# Substitutions in a nanobody designed against a RelE/StbE toxin

The nanobody covered a largely helical surface of the RelE/StbE replicon stabilization toxin from a Candidatus Saccharibacteria bacterium, together with a strand near the toxin's N terminus. All structures and binding effects described here, however plausible, were computed predictions and were not measured.

Target sequence: MKAKLVFTKKAQKELGRLDAQTRKRIAIKLQYYLEQEKPLEHARPLVHSSLGSFRFRVGHYRIAFDKEGSKYVVVSVIHRKNAYKK

Starting nanobody: QVQLQESGGGLVQPGGSLRLSCAASGSIFLISTMGWYRQVPGKERELVATISFDGSTKFADSARGRFTISRGNAKNTVYLQMNNLKPEDTAVYYCWSRWGTSPAWSTWGQGTQVTVSS

This is the structural model for those sequences.
Amino acid sequence: MKAKLVFTKKAQKELGRLDAQTRKRIAIKLQYYLEQEKPLEHARPLVHSSLGSFRFRVGHYRIAFDKEGSKYVVVSVIHRKNAYKK
Amino acid sequence: QVQLQESGGGLVQPGGSLRLSCAASGSIFLISTMGWYRQVPGKERELVATISFDGSTKFADSARGRFTISRGNAKNTVYLQMNNLKPEDTAVYYCWSRWGTSPAWSTWGQGTQVTVSS
């Protein structure tokens, strides 16, 4: 079954604050990752984090997510300078 | 992913206008290109118009100058305004959505009939 991408309400709000070109770059890179045979090989595991279990990097942004079977649930879309504040 | 629901189709006389709406559900609308295709029985679906999430648009030659496309991100809805309709515009109109660059990530609506006849 093909991977599914879902954004939480919080992540949708964060995504909505970004300009359209940044959203485009994020979408293209996320699709690239999800099309790989093993998408999680492109992600960093997050330990003891309320920001999800894994993280993709897209330019200056960090995309935190949880994986539920074939569904990738994005919980956070934040700039790297803010990714370490918690 | 995205679920798409069209509305606004119907019967109209030549020269008339219709406005099609497509309500998109799902969380990826802000990264999706939206659009409209149409299909005449016995033919393949053909592009009518698209609108990217940055607002840029693309039209088939048959639609340019007569149709406009817009999106309301607050309502997760895309609109096709069709003016100066002609009998050859008669078709089933499908809302379409894609995110990223690969056509493999496309989603289709169920379609709405547009009939242009005297």

Numbering is sequential along each chain and follows no antibody scheme. Substitutions always refer to the nanobody, whose CDR1, CDR2 and CDR3 loops formed the interface. Each variant was built on and compared with the baseline, the best design up to that point.

## Variant 1

Gly26Leu altered a CDR1 position with no steady target contact, and Phe53Asn replaced a CDR2 ring lying against target Ala20, Arg23 and Lys24. The variant ranked higher and became the baseline. Leu26 likewise made no steady contact, while Asn53 hydrogen-bonded to the backbone of target Ala20. This polar patch may not need an aromatic partner, although neither substitution was tested alone.

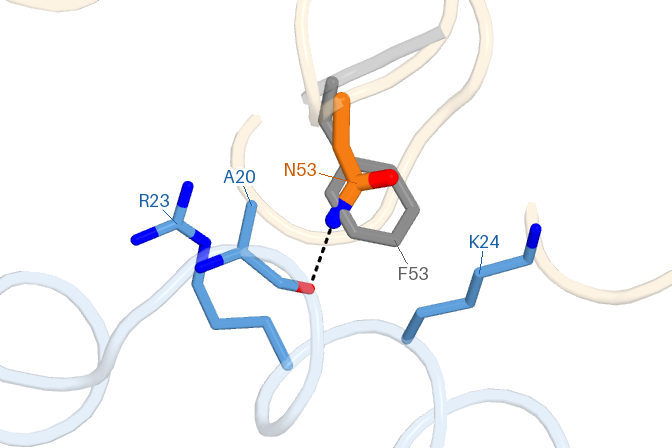
Phe53Asn near target Ala20, Arg23 and Lys24, with the old side chain gray, the new one orange and target residues blue. Dashes in these pictures mark polar contacts in a single prediction; only those that persist from model to model count as bonds in the text.

## Variant 2

Ser27Arg and Leu30Tyr changed CDR1. The serine had contacted target Val6, Phe7 and Gln12 and hydrogen-bonded to the Phe7 backbone; the leucine had touched target Leu15 and made a backbone hydrogen bond to Arg23. Predicted binding was far worse, and the baseline stood. No reliable pose emerged, possibly because the larger side chains crowded the loop against the target.

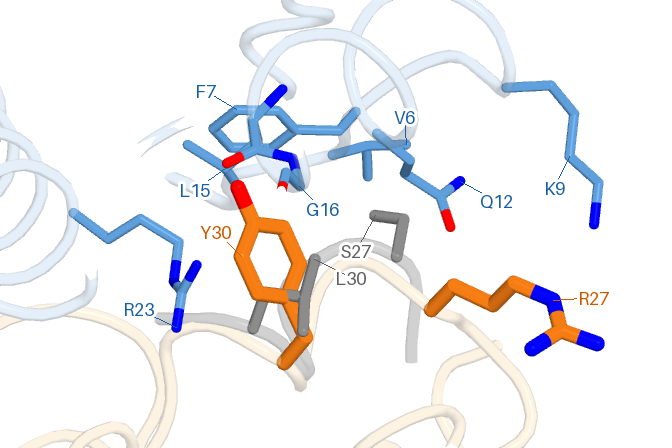
Ser27Arg and Leu30Tyr, laid onto the baseline pose, near target Phe7, Gln12 and Leu15.

## Variant 3

Ile31Met changed a CDR1 residue nestled against target Phe7, Leu15, Arg23 and Ala27. In CDR3, Gly100Gln replaced a glycine grazing target Gln31, and Trp105Asp removed a ring spanning target Lys2, Ala3, Gln31, Leu34 and Glu35. The variant underperformed badly in silico and was discarded. Its placement was uncertain, but an aspartate near target Glu35 could have been repelled.

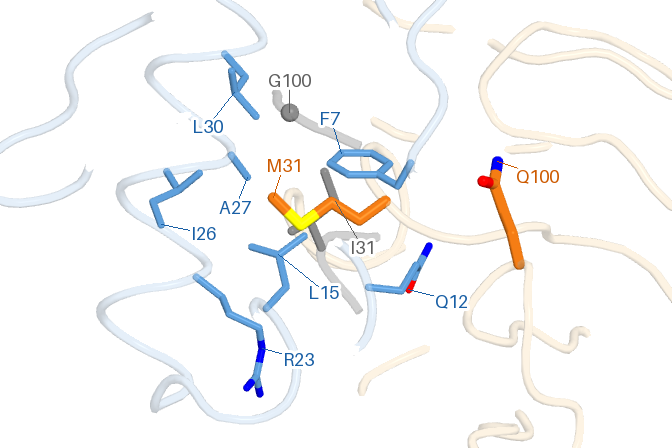
Ile31Met and Gly100Gln, shown with target Phe7, Leu15 and Ala27.

## Variant 4

Ser27Leu removed the hydroxyl beside the target strand, Gly100Ser added a side chain near target Gln31, and Ser102Trp enlarged a CDR3 residue whose backbone bonded to that glutamine. The combination ranked far lower and was dropped. No dependable complex was modelled. Leucine cannot form a side-chain hydrogen bond to the strand, which offered one possible explanation.

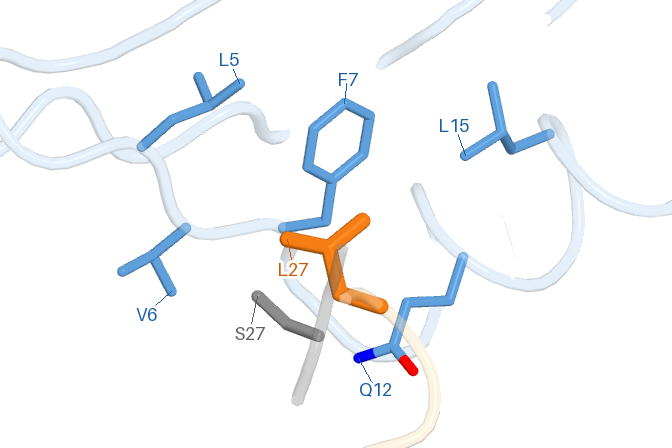
Ser27Leu, laid onto the baseline pose, near target Val6, Phe7 and Gln12.

## Variant 5

Three substitutions fell in CDR3: Thr101Leu at a residue hydrogen-bonded to target Gln31, Ala104Asp at one brushing target Lys2, and Trp105Tyr at the ring bonded to target Glu35. The variant was predicted to bind far worse, leaving the baseline unchanged. Its pose was unresolved, although leucine may have been a poor match for the polar surroundings of target Gln31.

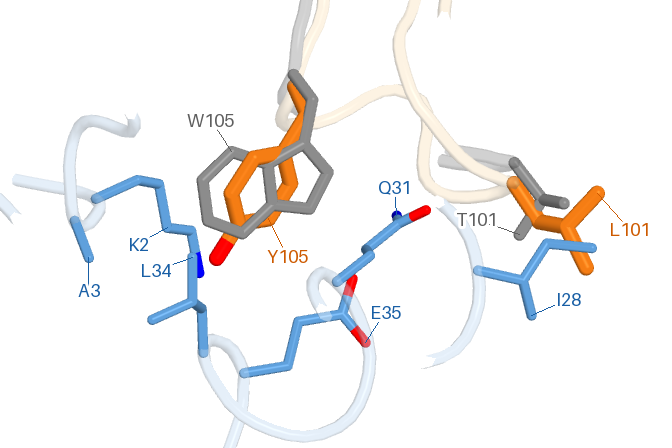
Trp105Tyr and Thr101Leu near target Lys2, Gln31 and Glu35.

## Variant 6

Ile28Phe and Leu30Tyr put aromatic rings into CDR1, where the old residues had touched target Leu5 and Phe7, and target Leu15, respectively. Gly100Met lengthened the residue skimming target Gln31. These changes were predicted to destabilize the complex greatly and were not kept. No credible pose was found; the rings may have been too bulky, or CDR3 may have needed its glycine.

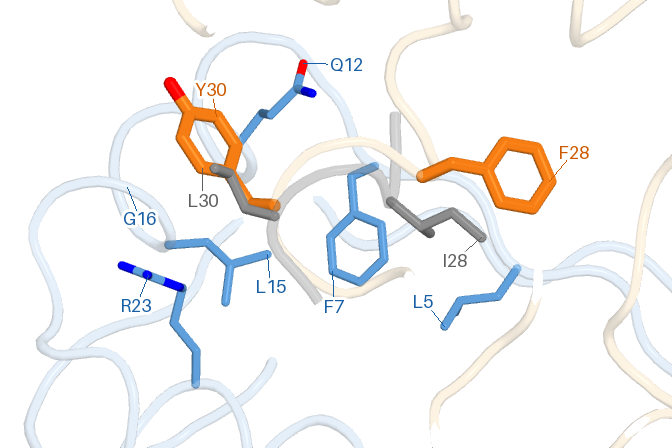
Leu30Tyr and Ile28Phe near target Leu5, Phe7 and Leu15.

## Variant 7

Ser27Arg, Ile28Pro and Leu30Phe rewrote the CDR1 segment covering the target strand and target Leu15, while Ser102Ala trimmed a residue backbone-bonded to target Gln31. The baseline outperformed this variant by a wide margin in silico and was retained. The binding mode was uncertain. As in variant 2, arginine at 27 accompanied a ring at 30, again suggesting crowding.

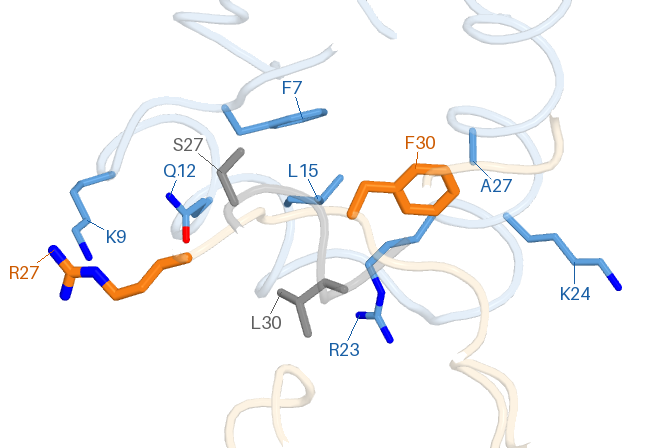
Leu30Phe and Ser27Arg, laid onto the baseline pose, near target Phe7, Leu15 and Arg23.

## Variant 8

Ile28Thr changed the residue against target Leu5 and Phe7, and Asp54Glu extended a CDR2 acid that scarcely reached target Ala20. Trp105Asn removed the ring spanning target Lys2, Ala3, Gln31, Leu34 and Glu35. The variant was predicted to bind better and became the baseline.

Thr28, branched like isoleucine, kept both contacts. Glu54 rested on target Ala20 and formed a salt bridge with Lys24, plausibly through its extra reach. Asn105 hydrogen-bonded to target Gln31, while Trp99 lost contact with target Leu34. The broad coverage by Trp105 thus appeared dispensable, though the gain could not be assigned to one substitution.

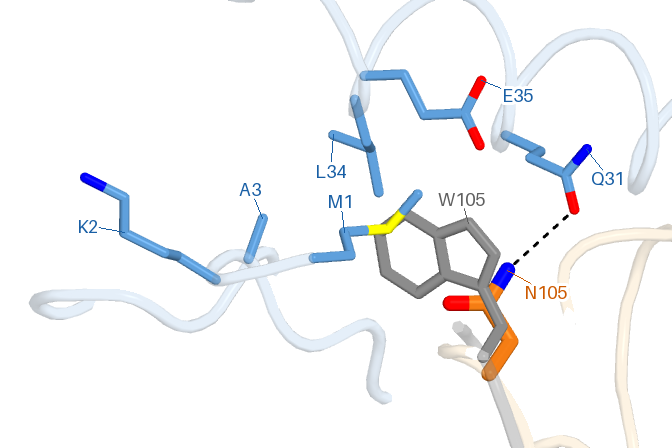
Trp105Asn near target Lys2, Gln31, Leu34 and Glu35.

## Variant 9

Thr28Pro altered the contact with target Leu5 and Phe7, Ser102Arg replaced a residue backbone-bonded to target Gln31, and Ala104Thr changed one with no steady contact. The variant ranked far lower and was set aside.

Arg102 formed a salt bridge with target Glu35, and Thr104 touched target Lys2. However, Pro28 held only target Phe7, and Ser27 lost its contacts with target Val6 and Phe7, including the hydrogen bond. Proline may have distorted CDR1 at a cost the new contacts could not repay.

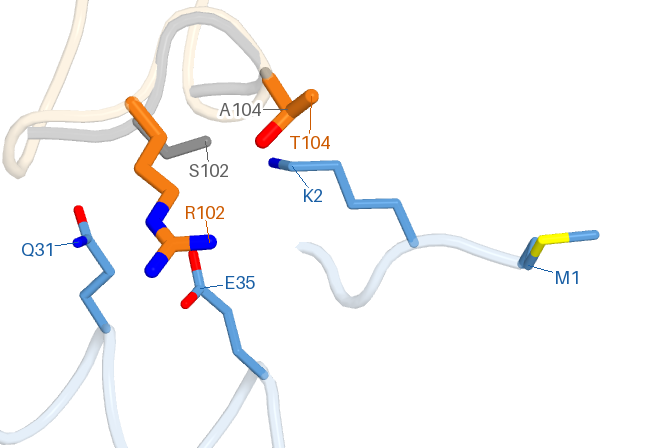
Ser102Arg and Ala104Thr near target Lys2, Gln31 and Glu35.

## Variant 10

Trp99Ser removed a CDR3 ring seated on target Leu5, Leu30 and Gln31. Gly100His replaced the glycine grazing target Ile28 and Gln31, and Thr101Val removed a hydroxyl bonded to target Gln31. A large destabilization of the complex was predicted, so the baseline remained. No pose was well supported, perhaps because serine could not cover the target's two leucines.

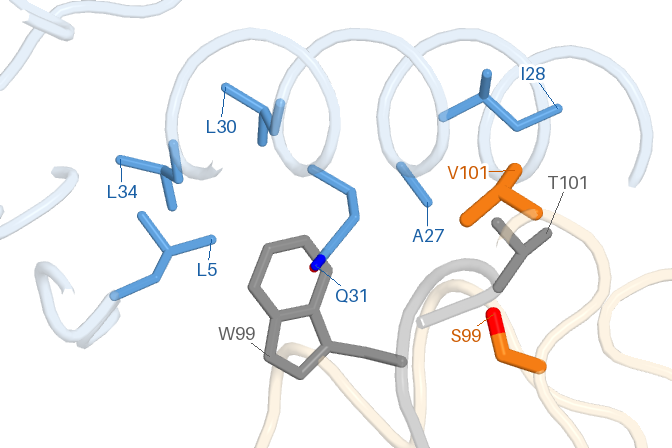
Thr101Val and Trp99Ser near target Leu5, Leu30 and Gln31.

## Variant 11

Ser27Thr added a methyl group beside target Val6 and Phe7, and Ile31Leu reshaped the residue against target Phe7, Leu15, Arg23 and Ala27. Trp99Ser again removed the ring on the target leucines. The variant underperformed severely in silico and was not adopted.

Thr27 and Leu31 preserved their predecessors' contacts, but Ser99 made no steady contact. Hydrogen bonds from Asn53 to target Ala20, and from Ser102 and Asn105 to target Gln31, also vanished. Loss of the tryptophan was the likeliest cause.

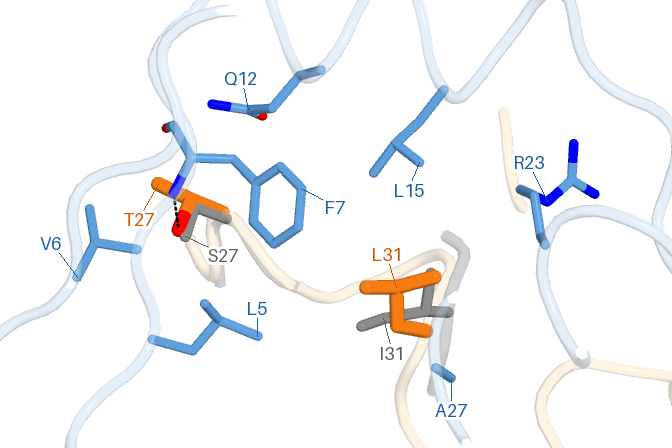
Ile31Leu and Ser27Thr near target Val6, Phe7 and Leu15.

## Variant 12

Ile31Val shortened the residue against target Phe7 and Leu15, and Glu54Arg reversed the charge paired with target Lys24. Trp99Arg replaced the ring on the target leucines, and Asn105Met removed an amide bonded to target Gln31. Binding was predicted to be far worse, and the variant was dropped. It had no reliable pose; arginine seemed ill suited to either a lysine neighbor or a hydrophobic patch.

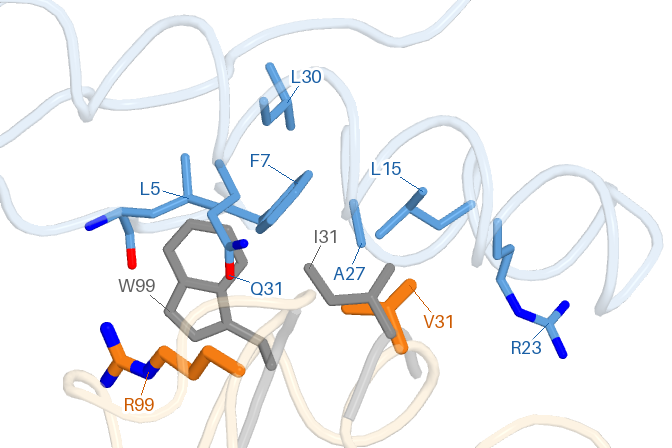
Trp99Arg and Ile31Val, laid onto the baseline pose, near target Leu5, Phe7 and Leu30.

## Variant 13

Leu30Ile and Ile31Val altered the CDR1 pair touching target Leu15, while Gly100Tyr and Thr101Ser changed the CDR3 pair beside target Gln31. The variant ranked far below the baseline, which stayed in place. The complex could not be modelled with confidence. Three substitutions were conservative, casting suspicion on the tyrosine, although looser CDR1 packing was also possible.

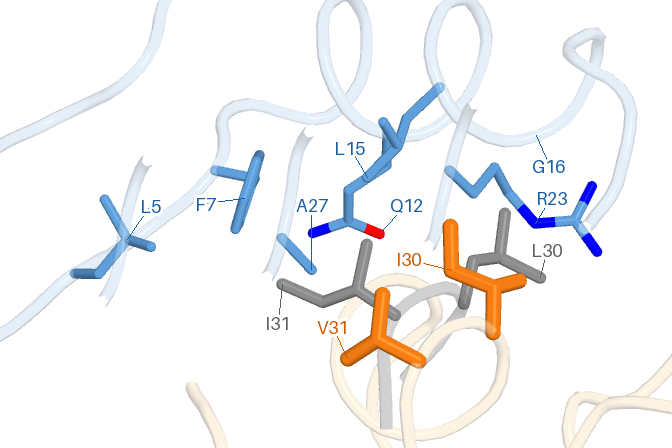
Ile31Val and Leu30Ile near target Phe7, Leu15 and Arg23.

## Variant 14

Ile31Val trimmed the contact with target Phe7 and Leu15, Glu54Asn neutralized the partner of target Lys24, and Gly100Lys placed a charge beside target Ile28 and Gln31. In silico, the variant greatly underperformed and was discarded. Its placement was again uncertain. Valine may have underfilled its site, and glycine may have allowed a loop shape that other residues could not adopt.

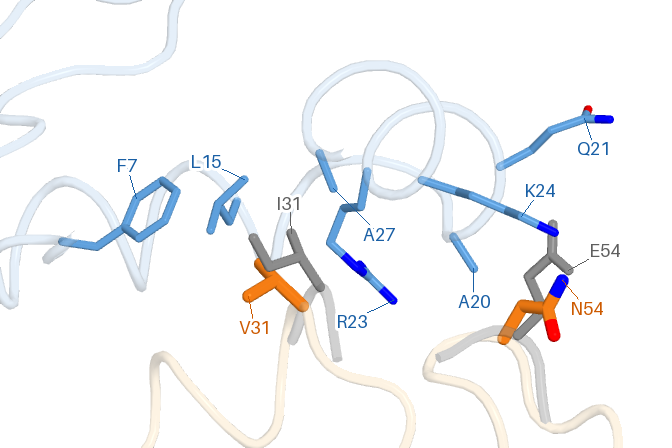
Ile31Val and Glu54Asn, laid onto the baseline pose, near target Phe7, Leu15 and Lys24.

## Variant 15

Thr28Ile and Glu54Asp restored the starting residues beside the target strand and target Lys24, respectively. Thr101Phe and Asn105Tyr replaced two residues hydrogen-bonded to target Gln31. The set was predicted to destabilize the complex strongly and was not retained. No trustworthy pose resulted. Because earlier baselines had accommodated both restored residues, the new CDR3 rings were the more likely cause.

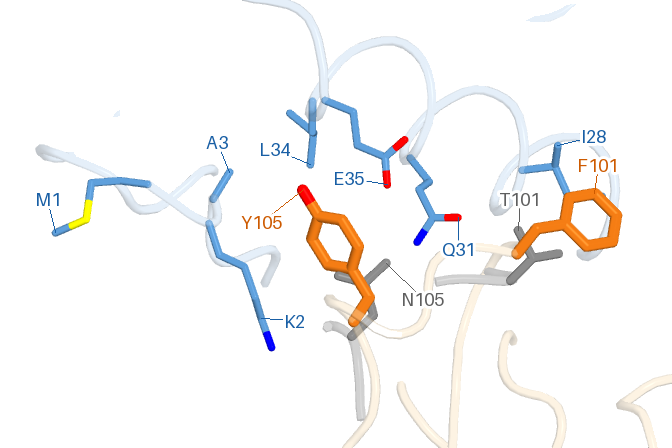
Asn105Tyr and Thr101Phe near target Ile28, Gln31 and Glu35.

## Variant 16

Asn53Arg replaced the residue bonded to the backbone of target Ala20, and Ala104Ser changed a position without steady contact. The variant ranked lower, so the baseline was kept.

Arg53 reached target Ala27, and Ser104 only brushed target Lys2. In CDR1, Ile31 lost contact with target Leu15 and Arg23, and Leu30 traded its backbone bond to Arg23 for packing. A long cation near target Arg23 and Lys24 may have unsettled the neighboring loop.

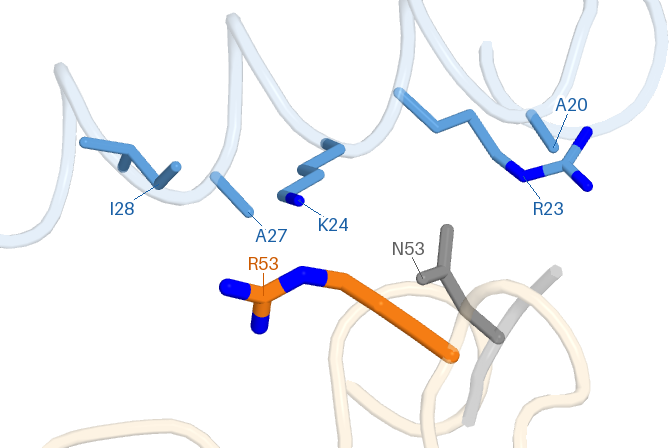
Asn53Arg near target Ala20, Arg23, Lys24 and Ala27.

## Variant 17

Ser27His replaced the serine bonded to the backbone of target Phe7, and Ser102Gly stripped the side chain from a residue backbone-bonded to target Gln31. The pair was predicted to bind far worse and was not carried forward. No convincing pose was obtained. Histidine may have been too large beside the strand, or the added glycine may have loosened CDR3.

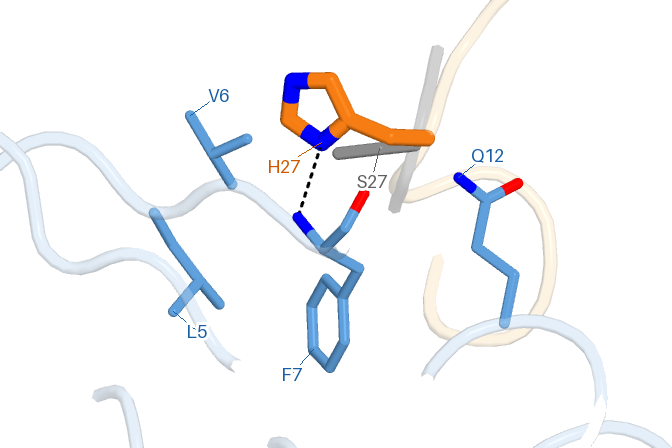
Ser27His near target Val6, Phe7 and Gln12.

## Variant 18

Ile31Leu reshaped the contact with target Phe7, Leu15, Arg23 and Ala27, and Asn53Gly removed the amide bonded to target Ala20. Thr101Gln and Ser102Asn changed two residues hydrogen-bonded to target Gln31. The variant outperformed the baseline in silico and replaced it.

Leu31 kept the same partners, whereas Gly53 only grazed target Ala20. Gln101 and Asn102 retained backbone bonds to target Gln31, and Asn102 added a hydrogen bond to target Glu35. Trp99 regained target Leu34, while Leu30 and Glu54 exchanged their polar bonds to target Arg23 and Lys24 for packing. Side-chain bonds from positions 101 and 105 to target Gln31 were lost. Better packing and the Glu35 bond may have outweighed these losses, but no substitution was isolated.

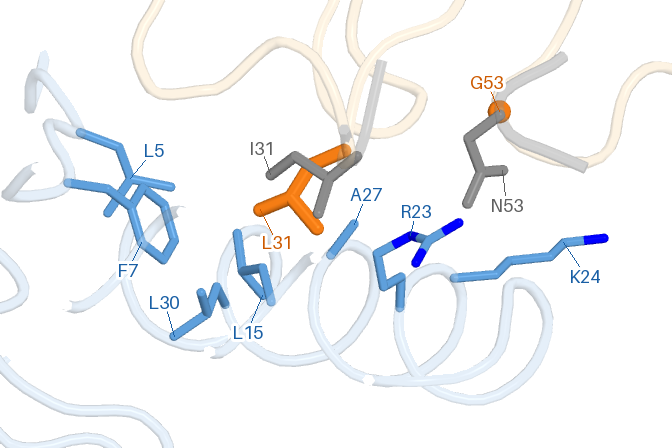
Ile31Leu and Asn53Gly near target Phe7, Leu15, Arg23 and Lys24.

## The resulting design and the target's preferences

Variant 18 was the best design overall, ranking far higher than the start, with a confidently predicted interface. It carried Gly26Leu, Ile28Thr, Ile31Leu, Phe53Gly, Asp54Glu, Thr101Gln, Ser102Asn and Trp105Asn.

Final nanobody: QVQLQESGGGLVQPGGSLRLSCAASLSTFLLSTMGWYRQVPGKERELVATISGEGSTKFADSARGRFTISRGNAKNTVYLQMNNLKPEDTAVYYCWSRWGQNPANSTWGQGTQVTVSS

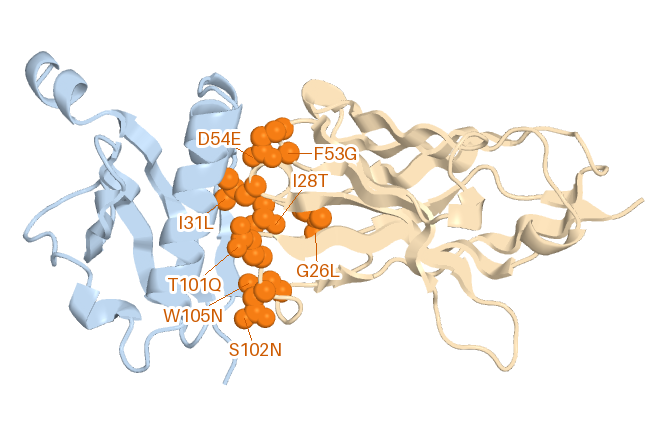
The final complex, with the target pale blue, the nanobody pale orange and side chains differing from the start as orange spheres.

Because substitutions always came in groups, preferences at single positions remained inferences. In CDR1, the predictions favored a small hydrogen-bonding serine at 27 against the target strand, and threonine or isoleucine at 28 on target Leu5 and Phe7. They also favored leucine at 30 and leucine or isoleucine at 31, covering target Leu15 and its surroundings.

In CDR3, the predictions favored Trp99 on target Leu5, Leu30 and Leu34, followed by Gly100; every variant replacing either ranked far lower. Neutral polar residues suited 101 and 102, whose backbones bonded to target Gln31, with Asn102 also reaching Glu35. Asparagine sufficed at 105. In CDR2, a small residue at 53 and glutamate at 54 suited the basic patch around target Lys24, although a salt bridge was not required.

The predictions argued against bulky residues at 27, proline at 28, aromatic rings at 28 or 30, valine at 31, arginine at 53 or 54, and hydrophobic side chains at 101. Above all, they favored keeping CDR1 seated on the target strand and Trp99 on the target's leucine patch.